Designing a nanobody against a plant importin N-terminal domain

The target is an importin N-terminal domain-containing protein from green plants (Viridiplantae), possibly one domain of a longer chain. The binder is a 120-residue nanobody.

Target sequence: MESLAQLEALCERLYNSQNSIERAHAERTLKCFLTNADYISQCQYILDNASSPYALMMASSSLLKQVTDQSLPLQLRLDIRNILVACR

Starting nanobody: QVQLQESGGGLVQAGGSLRLSCAASGSSISDYEFGWYRQAPGKQRELVAHSVSEDLTIYADSVKGRFTISRDNAKNTVYLQMNSLKPEDTAVYYCNAMDARDLFSGEMYWGQGTQVTVSS

Predicted complex (target, then binder):
């Protein structure tokens, strides 16, 4: 719960801060979250539970990049597409 | 490096509609994610709409169902269709672009803004 709120704040800083140091810090911190082993499940959790549009933007953009990565197994890419369709 | 120029703002009565345009130059819009933000006097700038791709869009709750972001690749232009306008939609509206290939380290580009005023 606190980690979702922290992630939402980082996403807001990433997209909407006028301070470049603040944006760079948010970027580096979010990259650490997104390189974790279950990052697709983390993005789906964000899409299902976050209220911040900035967090929804970040999760959607991240998943879209994954669905276009042909090095991933086909079933995984299909699962990501189903997540993105449900998000609309 | 993309340059963005907004247009289409103006004065409109509540319940009316406007379409904002964001003309891009210097690069193709297909390489970018786009957004519309707004800032009312005395308030923080806030997201209105964001287009990850032509088919993947996010809206602020306050505008869902009333506003639609779209793209026209042939005109290299992004639009914000605003329907059912309310006085609280009064703000300067800014177009924003982010490099789609490099989300976390990409530059953010902004237009100069266009004023939208909704009278009761």
């Amino acid at each position: 719960m606190e980690s979702l709120a922290q992630l939402e704040a980082l996403c807001e800083r990433l997209y909407n801060s006028q301070n470049s140091i603040e944006r760079a810090h948010a970027e580096r911190t979010l990259k650490c979250f997104l390189t974790n082993a279950d990052y697709i499940s983390q993005c789906q959790y964000i899409l299902d539970n976050a209220s911040s549009p900035y967090a929804l933007m970040m999760a959607s953009s991240s998943l879209l990049k994954q669905v276009t990565d042909q090095s991933l197994p086909l079933q995984l890419r299909l699962d990501i597409r189903n997540i993105l369709v449900a998000c609309r | 490096q993309v340059q963005l120029q907004e247009s289409g703002g103006g004065l409109v009565q509540a319940g009316g509609s406007l379409r904002l345009s964001c003309a891009a130059s210097g690069s193709s819009i297909s390489d970018y994610e786009f957004g519309w933000y707004r800032q009312a006097p005395g308030k923080q700038r806030e997201l209105v709409a964001h287009s990850v791709s032509e088919d993947l869009t996010i809206y602020a709750d306050s505008v869902k169902g009333r506003f639609t972001i779209s793209r026209d690749n042939a005109k290299n232009t992004v639009y914000l269709q605003m329907n059912s306008l309310k006085p609280e939609d009064t703000a300067v509206y800014y177009c924003n672009a982010m490099d789609a290939r490099d989300l976390f380290s990409g530059e953010m580009y902004w237009g100069q803004g266009t004023q939208v005023t909704v009278s009761s």

Numbering is sequential along each chain, not an antibody scheme. The site is largely helical and includes the target's L14 to N16, E27 to K31, and P53 to K65. The starting binder meets it with all three CDR loops and with framework residues Y37, R45 and L47. Every structure and verdict here comes from computation, not from an assay.

Edited positions always belong to the binder, and the residues they touch belong to the target. Each design is built on and compared with the current lead, initially the starting nanobody.

Design 1. The edits are V to P at position 52, L to Q at 56 and L to P at 103. In CDR2, V52 rests on the target's S61 and L56 on S60, while L103 in CDR3 only grazes the target. Predicted status: affinity diminished. P52 and Q56 shift to L64, Q56 hydrogen-bonds to the L84 backbone, and P103 gains contacts including Y15 and K65. However, the binder's F104 loses L14 and E27, so the prolines may distort their loops.

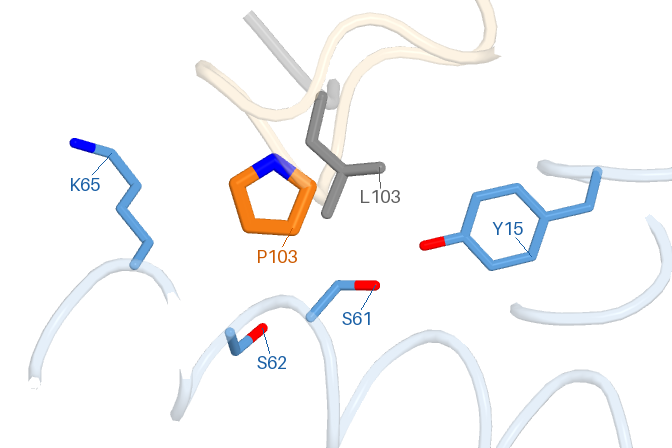
L to P at position 103 beside target Y15, S61, S62 and K65, with the old side chain gray, the new one orange and target residues blue. The close-ups each come from a single predicted structure, whose polar contacts are dashed; the text follows the consensus of the predictions, so the two can differ.

Design 2. This changes V to H at position 52, I to V at 58, D to Y at 102 and M to F at 108. V52 touches the target's S61, I58 covers P53, L56 and M57, D102 skims K65, and M108 lies on Y15. Once these edits are introduced, the modelled interaction weakens. F108 keeps Y15 and the Y102 backbone bonds to K65. H52 spreads over M57, S60 and S61, while V58 loses M57 and the binder's L56 loses S60. The larger histidine may displace its neighbours.

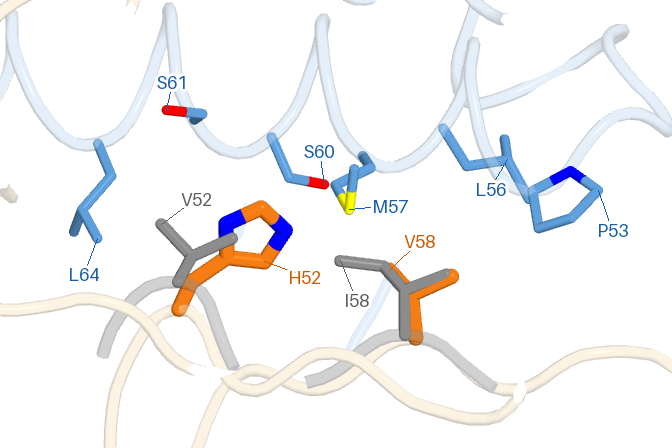
V to H at position 52 and I to V at 58, near target P53, M57, S60 and S61.

Design 3. The edits are I to L at position 58, L to F at 103 and F to R at 104. I58 sits on the target's P53, L56 and M57, L103 hardly engages, and F104 lies against L14, E27, L30 and K31. Model output: greatly impaired binding, with no reliable docking geometry. Putting a charge against two leucines and a lysine is a plausible cause, though the other edits may contribute.

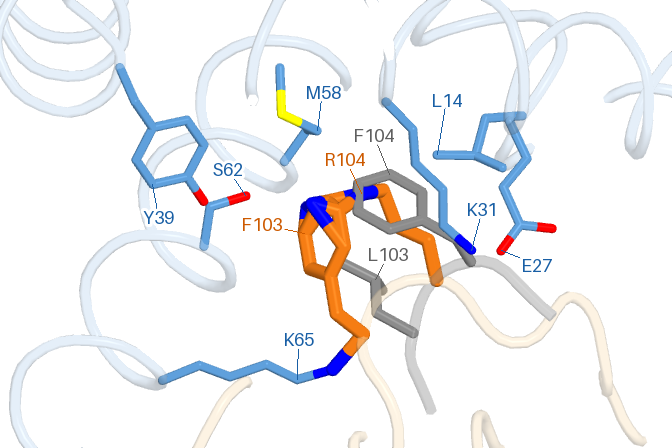
F to R at position 104 and L to F at 103, near target L14, E27, K31 and K65.

Design 4. Here D goes to N at position 55, I to L at 58 and A to V at 100. D55 has no stable partner, I58 covers the patch around the target's M57, and A100 brushes K65. Predicted status: affinity sharply diminished. The complex is again too uncertain to read. L58 is shared with design 3, hinting that its different branching fits poorly.

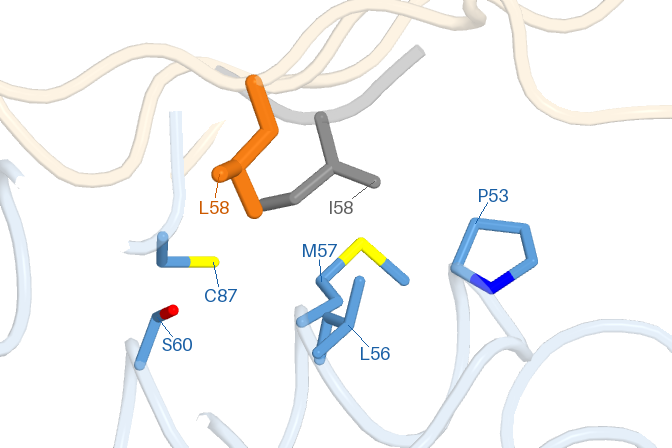
I to L at position 58, near target P53, L56 and M57.

Design 5. The edits are D to R at position 55, M to I at 98 and F to L at 104. D55 makes no lasting contact, M98 rests on the target's Y15, and F104 on L14, E27, L30 and K31. With these in place, the predicted interaction strengthens, and all three carry forward into the current lead. R55 remains unengaged and I98 keeps Y15. L104 touches L30, K31 and now M58, so leucine may settle between the helices better than a flat ring does.

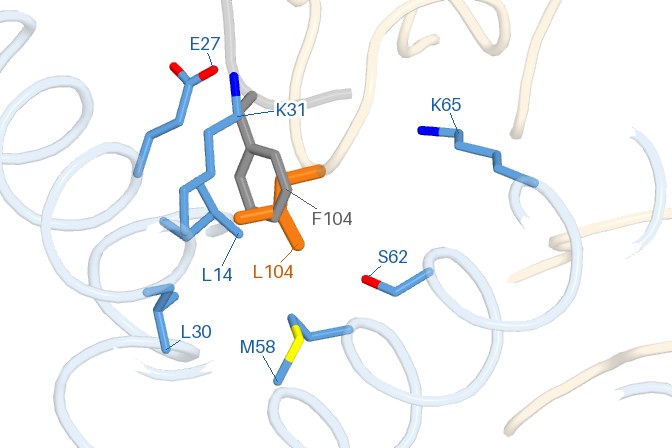
F to L at position 104, near target L30, K31 and M58.

Design 6. This changes E to L at position 33, L to I at 56, I to L at 58 and S to Y at 105. In the current lead, CDR1's E33 bonds to the target's S61 and pairs with K65. L56 touches S60 and L64, I58 the M57 patch, and S105 L14. Model output: severely impaired binding, without a dependable pose. Leucine cannot replace E33's polar bonds, and L58 appears in yet another large loss.

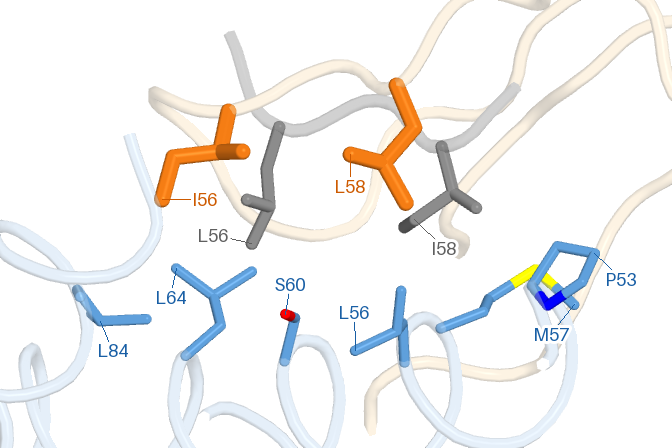
I to L at position 58 and L to I at 56, near target P53, M57, S60 and L64.

Design 7. The edits are H to Y at position 50, I to V at 58, L to R at 103 and S to V at 105. H50 lies on the target's M57, I58 on P53, L56 and M57, and S105 on L14, while L103 grazes K65 and Q66. Predicted status: affinity improved, so all four join the current lead. Y50 and V58 preserve the old contacts. R103 forms a salt bridge with E27 and a backbone hydrogen bond to K65, and V105 covers L14 and Y15. The binder's L56 also reaches L84, and M108 reaches R23. Charge pairing and extra nonpolar burial probably help, though no edit is tested alone.

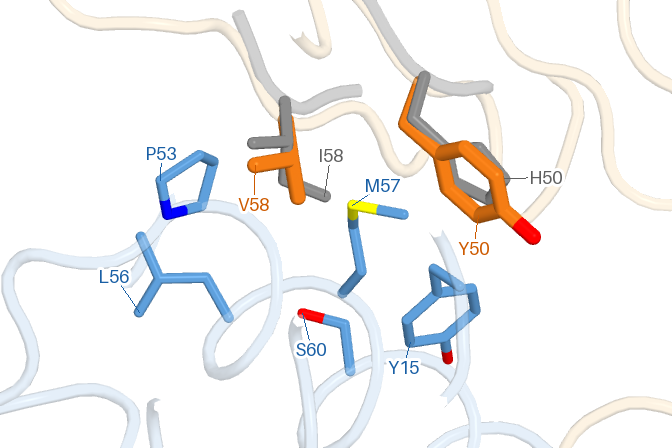
I to V at position 58 and H to Y at 50, near target P53, L56 and M57.

Design 8. Within CDR3, A goes to D at position 100, R to F at 103, L to M at 104 and V to I at 105. A100 bonds to the target's K65 through its backbone, R103 pairs with E27, L104 contacts L14, E27, L30 and M58, and V105 covers L14 and Y15. Once these are introduced, the computed interaction weakens. M104 and I105 keep their packing, but F103 trades the salt bridge for contact with K31, and D100 barely reaches K65. The lost polar bonds may explain the decline.

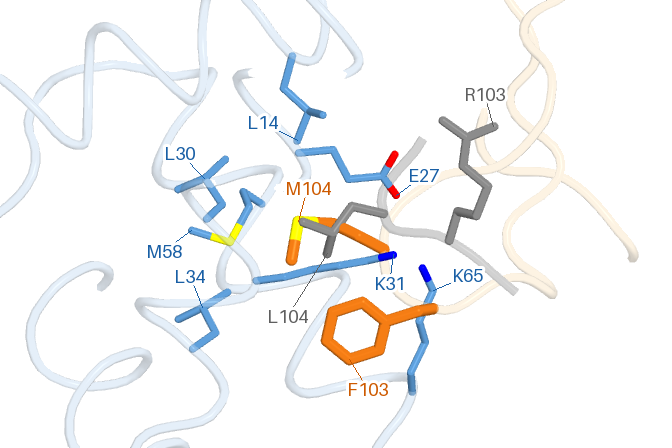
L to M at position 104 and R to F at 103, near target E27, L30, K31 and M58.

Design 9. The edits are Y to D at position 50, L to I at 56, V to I at 58 and R to K at 103. Y50 and V58 share the target's M57, L56 spans S60, L64 and L84, and R103 pairs with E27. Model output: much poorer binding, with no trustworthy placement. Three edits are conservative, which directs suspicion toward aspartate, whose charge is costly to bury against methionine.

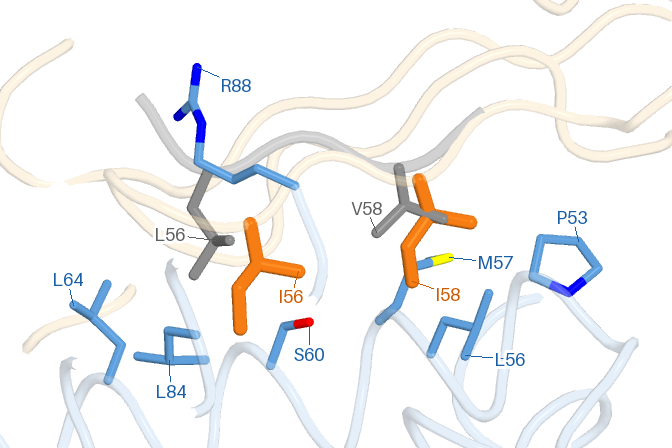
V to I at position 58 and L to I at 56, laid onto the earlier pose near target M57, S60, L64 and L84.

Design 10. This changes V to R at position 52, R to G at 55 and I to V at 98. V52 sits against the target's S60 and S61, R55 has no steady partner, and I98 touches Y15. Predicted status: affinity greatly diminished. No credible pose emerges, but arginine may be too large for a spot so close to the helix.

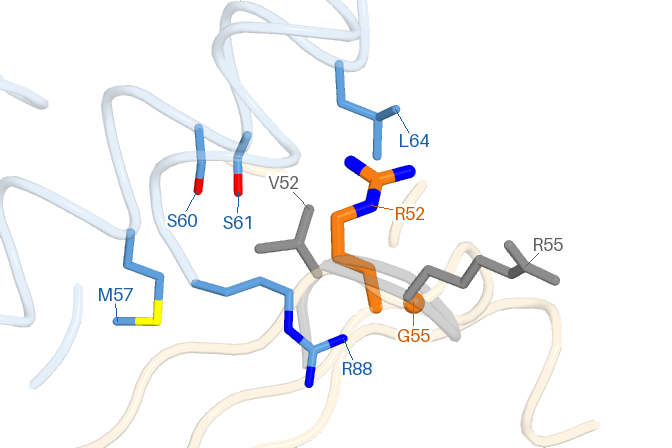
V to R at position 52 and R to G at 55, near target S60, S61 and L64.

Design 11. The edits are Y to F at position 50, V to G at 52, Y to D at 59 and I to V at 98. These touch, respectively, the target's M57, S60 and S61, P53 (faintly), and Y15. With them introduced, the predicted interaction weakens greatly. F50 keeps M57, but G52, D59 and V98 hold no stable contact, and the binder's L56 loses L84. Shortening positions 52 and 98 probably leaves gaps.

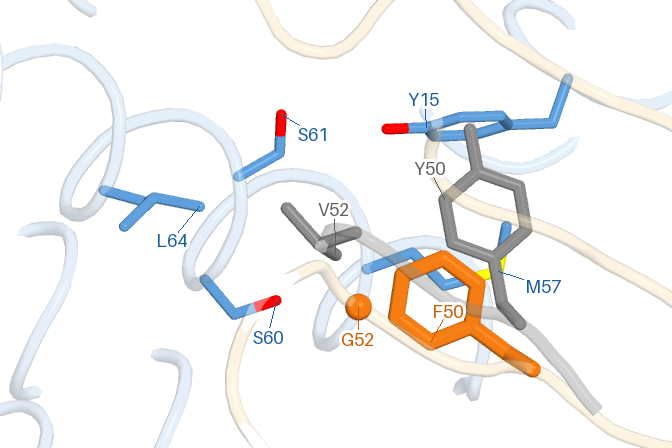
V to G at position 52 and Y to F at 50, near target M57, S60 and S61.

Design 12. Here Y goes to H at position 50, L to I at 56 and V to Y at 58. Y50 rests on the target's M57, L56 on S60, L64 and L84, and V58 on P53, L56 and M57. Model output: essentially unaltered binding, and the current lead stays. H50 keeps M57, while I56 retains only L84. Y58 gives up P53 but packs against S60 and hydrogen-bonds to it, perhaps compensating. Bulk alone is evidently no obstacle at position 58.

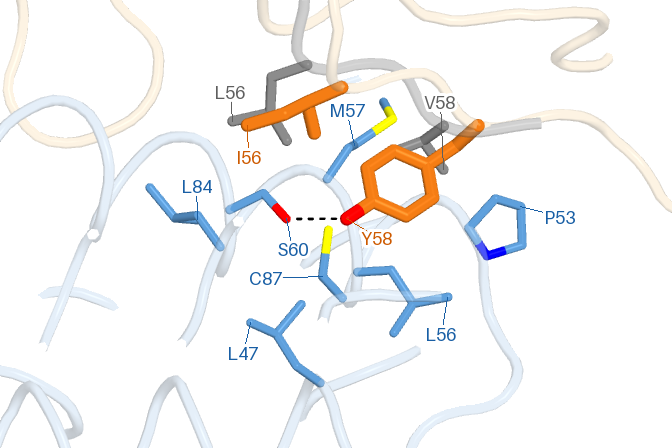
V to Y at position 58 and L to I at 56, near target L56, M57, S60 and L84.

Design 13. The edits are R to P at position 55, A to F at 100, R to K at 103 and L to G at 104. R55 is unengaged, A100 and R103 bond to the target's K65, R103 also pairs with E27, and L104 nestles among L14, L30 and M58. Predicted status: affinity steeply diminished, with the pose unresolved. Glycine removes a well-packed side chain, and phenylalanine may crowd K65.

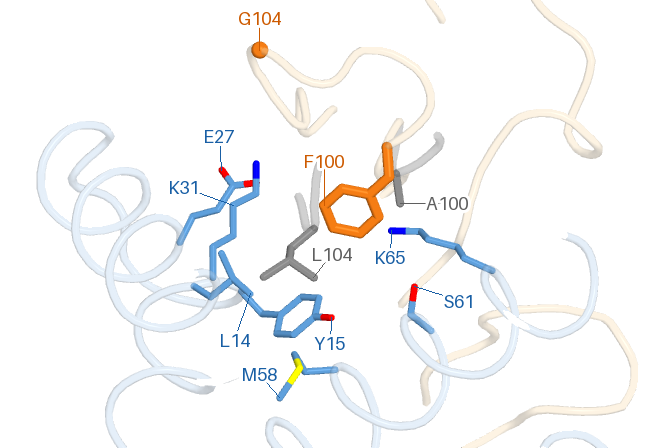
L to G at position 104 and A to F at 100, laid onto the earlier pose near target L14, M58 and K65.

Design 14. This changes Y to H at position 50, L to N at 56, R to L at 103 and V to S at 105. Y50 touches the target's M57, L56 reaches L64 and L84, R103 pairs with E27, and V105 covers L14 and Y15. Once these are introduced, the modelled interaction weakens substantially. H50 holds M57, but N56, L103 and S105 only skim the surface. Losing the salt bridge and two nonpolar contact points together is the likely cost.

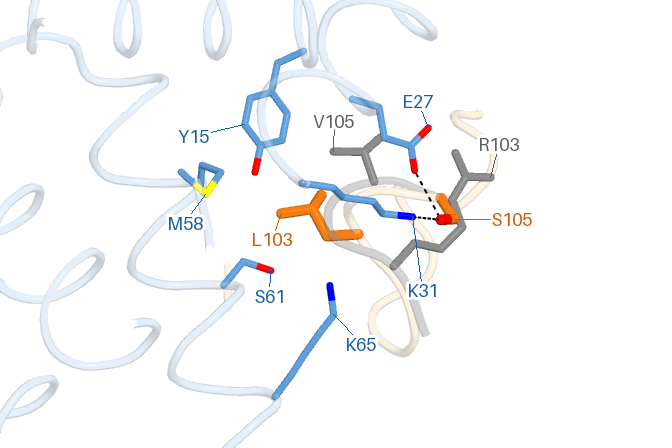
R to L at position 103 and V to S at 105, with the old binder laid onto the new pose near target Y15, E27 and K65.

Design 15. The edits are E to D at position 33, V to I at 58, A to L at 100 and L to F at 104. E33 bonds to the target's S61, V58 covers the M57 patch, A100 bonds to K65, and L104 contacts L14, E27, L30 and M58. Model output: heavily impaired binding. D33 and I58 keep their contacts, but L100 loses its bond and F104 exchanges L14 for K31 and L34. The binder's L56 loses all its packing, suggesting that a bulkier CDR3 shifts the whole nanobody.

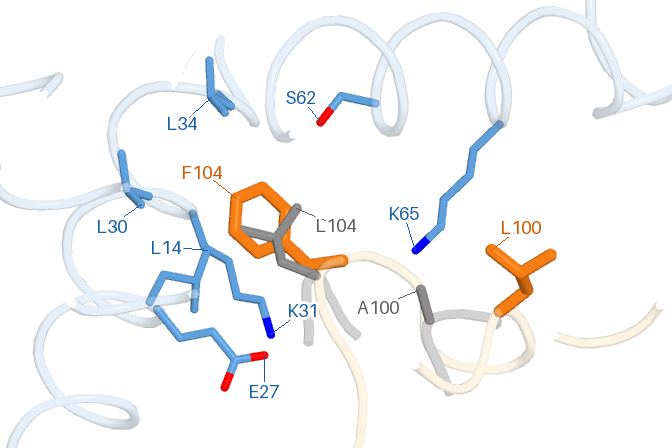
L to F at position 104 and A to L at 100, near target L14, K31, L34 and K65.

Design 16. Here Y goes to F at position 50, R to F at 55 and Y to A at 59. Y50 lies on the target's M57, R55 has no stable partner, and Y59 brushes P53. Predicted status: affinity diminished. F50 still touches M57, and neither F55 nor A59 engages the target. These small contact changes do not explain the result.

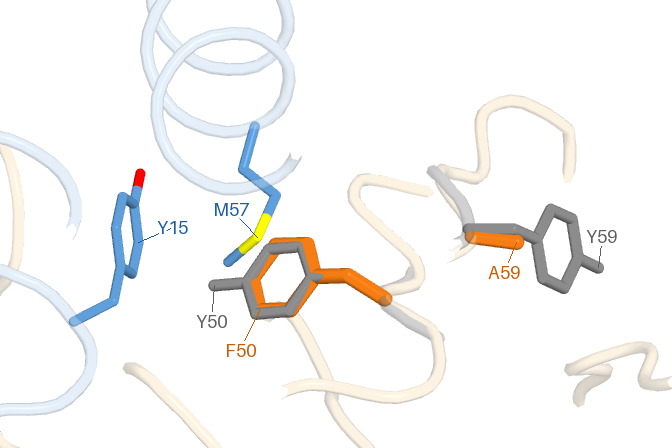
Y to F at position 50 and Y to A at 59, near target Y15 and M57.

Design 17. The edits are Y to V at position 50, A to Q at 100 and L to A at 104. Y50 rests on the target's M57, A100 bonds to K65, and L104 packs among L14, L30 and M58. With these introduced, the predicted interaction weakens drastically, leaving no convincing pose. As in design 13, position 104 shrinks while position 100 grows, so either could be responsible.

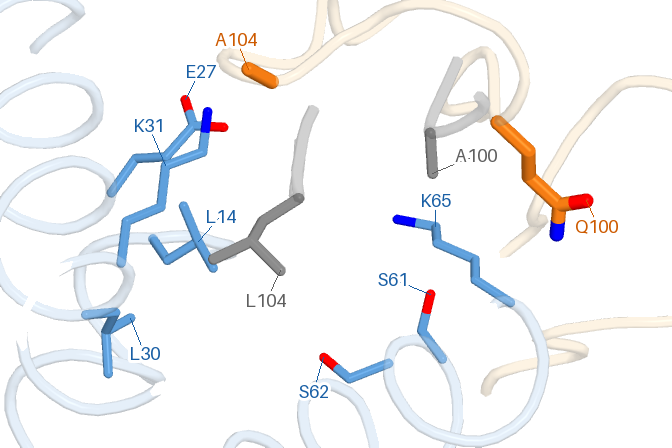
L to A at position 104 and A to Q at 100, laid onto the earlier pose near target L14, L30 and K65.

Design 18. This changes E to S at position 33, Y to A at 50, L to M at 56 and L to Y at 104. E33 bonds to the target's S61, Y50 touches M57, L56 spans S60, L64 and L84, and L104 contacts L14, E27, L30 and M58. Model output: impaired binding. A50 still reaches M57, but S33 loses the hydrogen bond and M56 loses L84. Y104 touches only E27 and K31, so its larger, more polar ring may sit outside the nonpolar pocket.

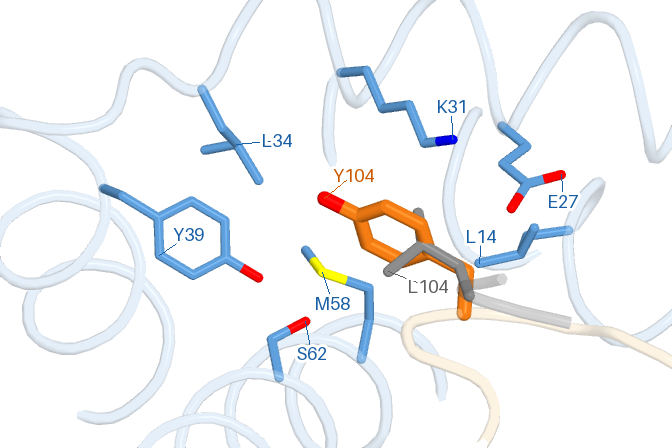
L to Y at position 104, near target L14, E27, K31 and M58.

The best design overall is design 7, which includes the edits from design 5. Its predicted binding is far better than the start's, although the modelled interface is only moderately confident.

Final sequence: QVQLQESGGGLVQAGGSLRLSCAASGSSISDYEFGWYRQAPGKQRELVAYSVSERLTVYADSVKGRFTISRDNAKNTVYLQMNSLKPEDTAVYYCNAIDARDRLVGEMYWGQGTQVTVSS

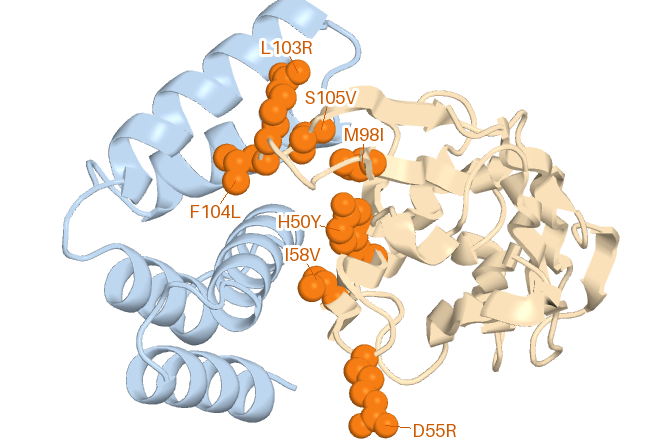
The final complex, with the target pale blue, the binder pale orange and side chains that differ from the start as orange spheres.

Because edits always come in groups, the preferences at single positions are inferences. In CDR3, the predictions favor leucine at 104 against the target's L14, L30 and M58, and arginine at 103 to pair with E27. They also favor nonpolar residues at 98, 105 and 108 around the target's Y15, and a small alanine at 100 whose backbone bonds to K65.

In CDR2, they favor tyrosine or histidine at 50 over the target's M57, a compact valine at 52, and leucine at 56 reaching L64 and L84. Position 58 suits valine, with tyrosine tolerated in one combination. The binder's E33 supplies a hydrogen bond to S61, while framework residues Y37, R45 and L47, never edited, hold the target's N16 and Y54 region.

The predictions argue against leucine at 58, a negative charge at 50, shortening 98, enlarging 100, and a tiny or charged residue at 52 or 104. Even lysine at 103 appears only in large predicted losses. Overall, they favor snug nonpolar packing on these helices, supported by a salt bridge to the target's E27.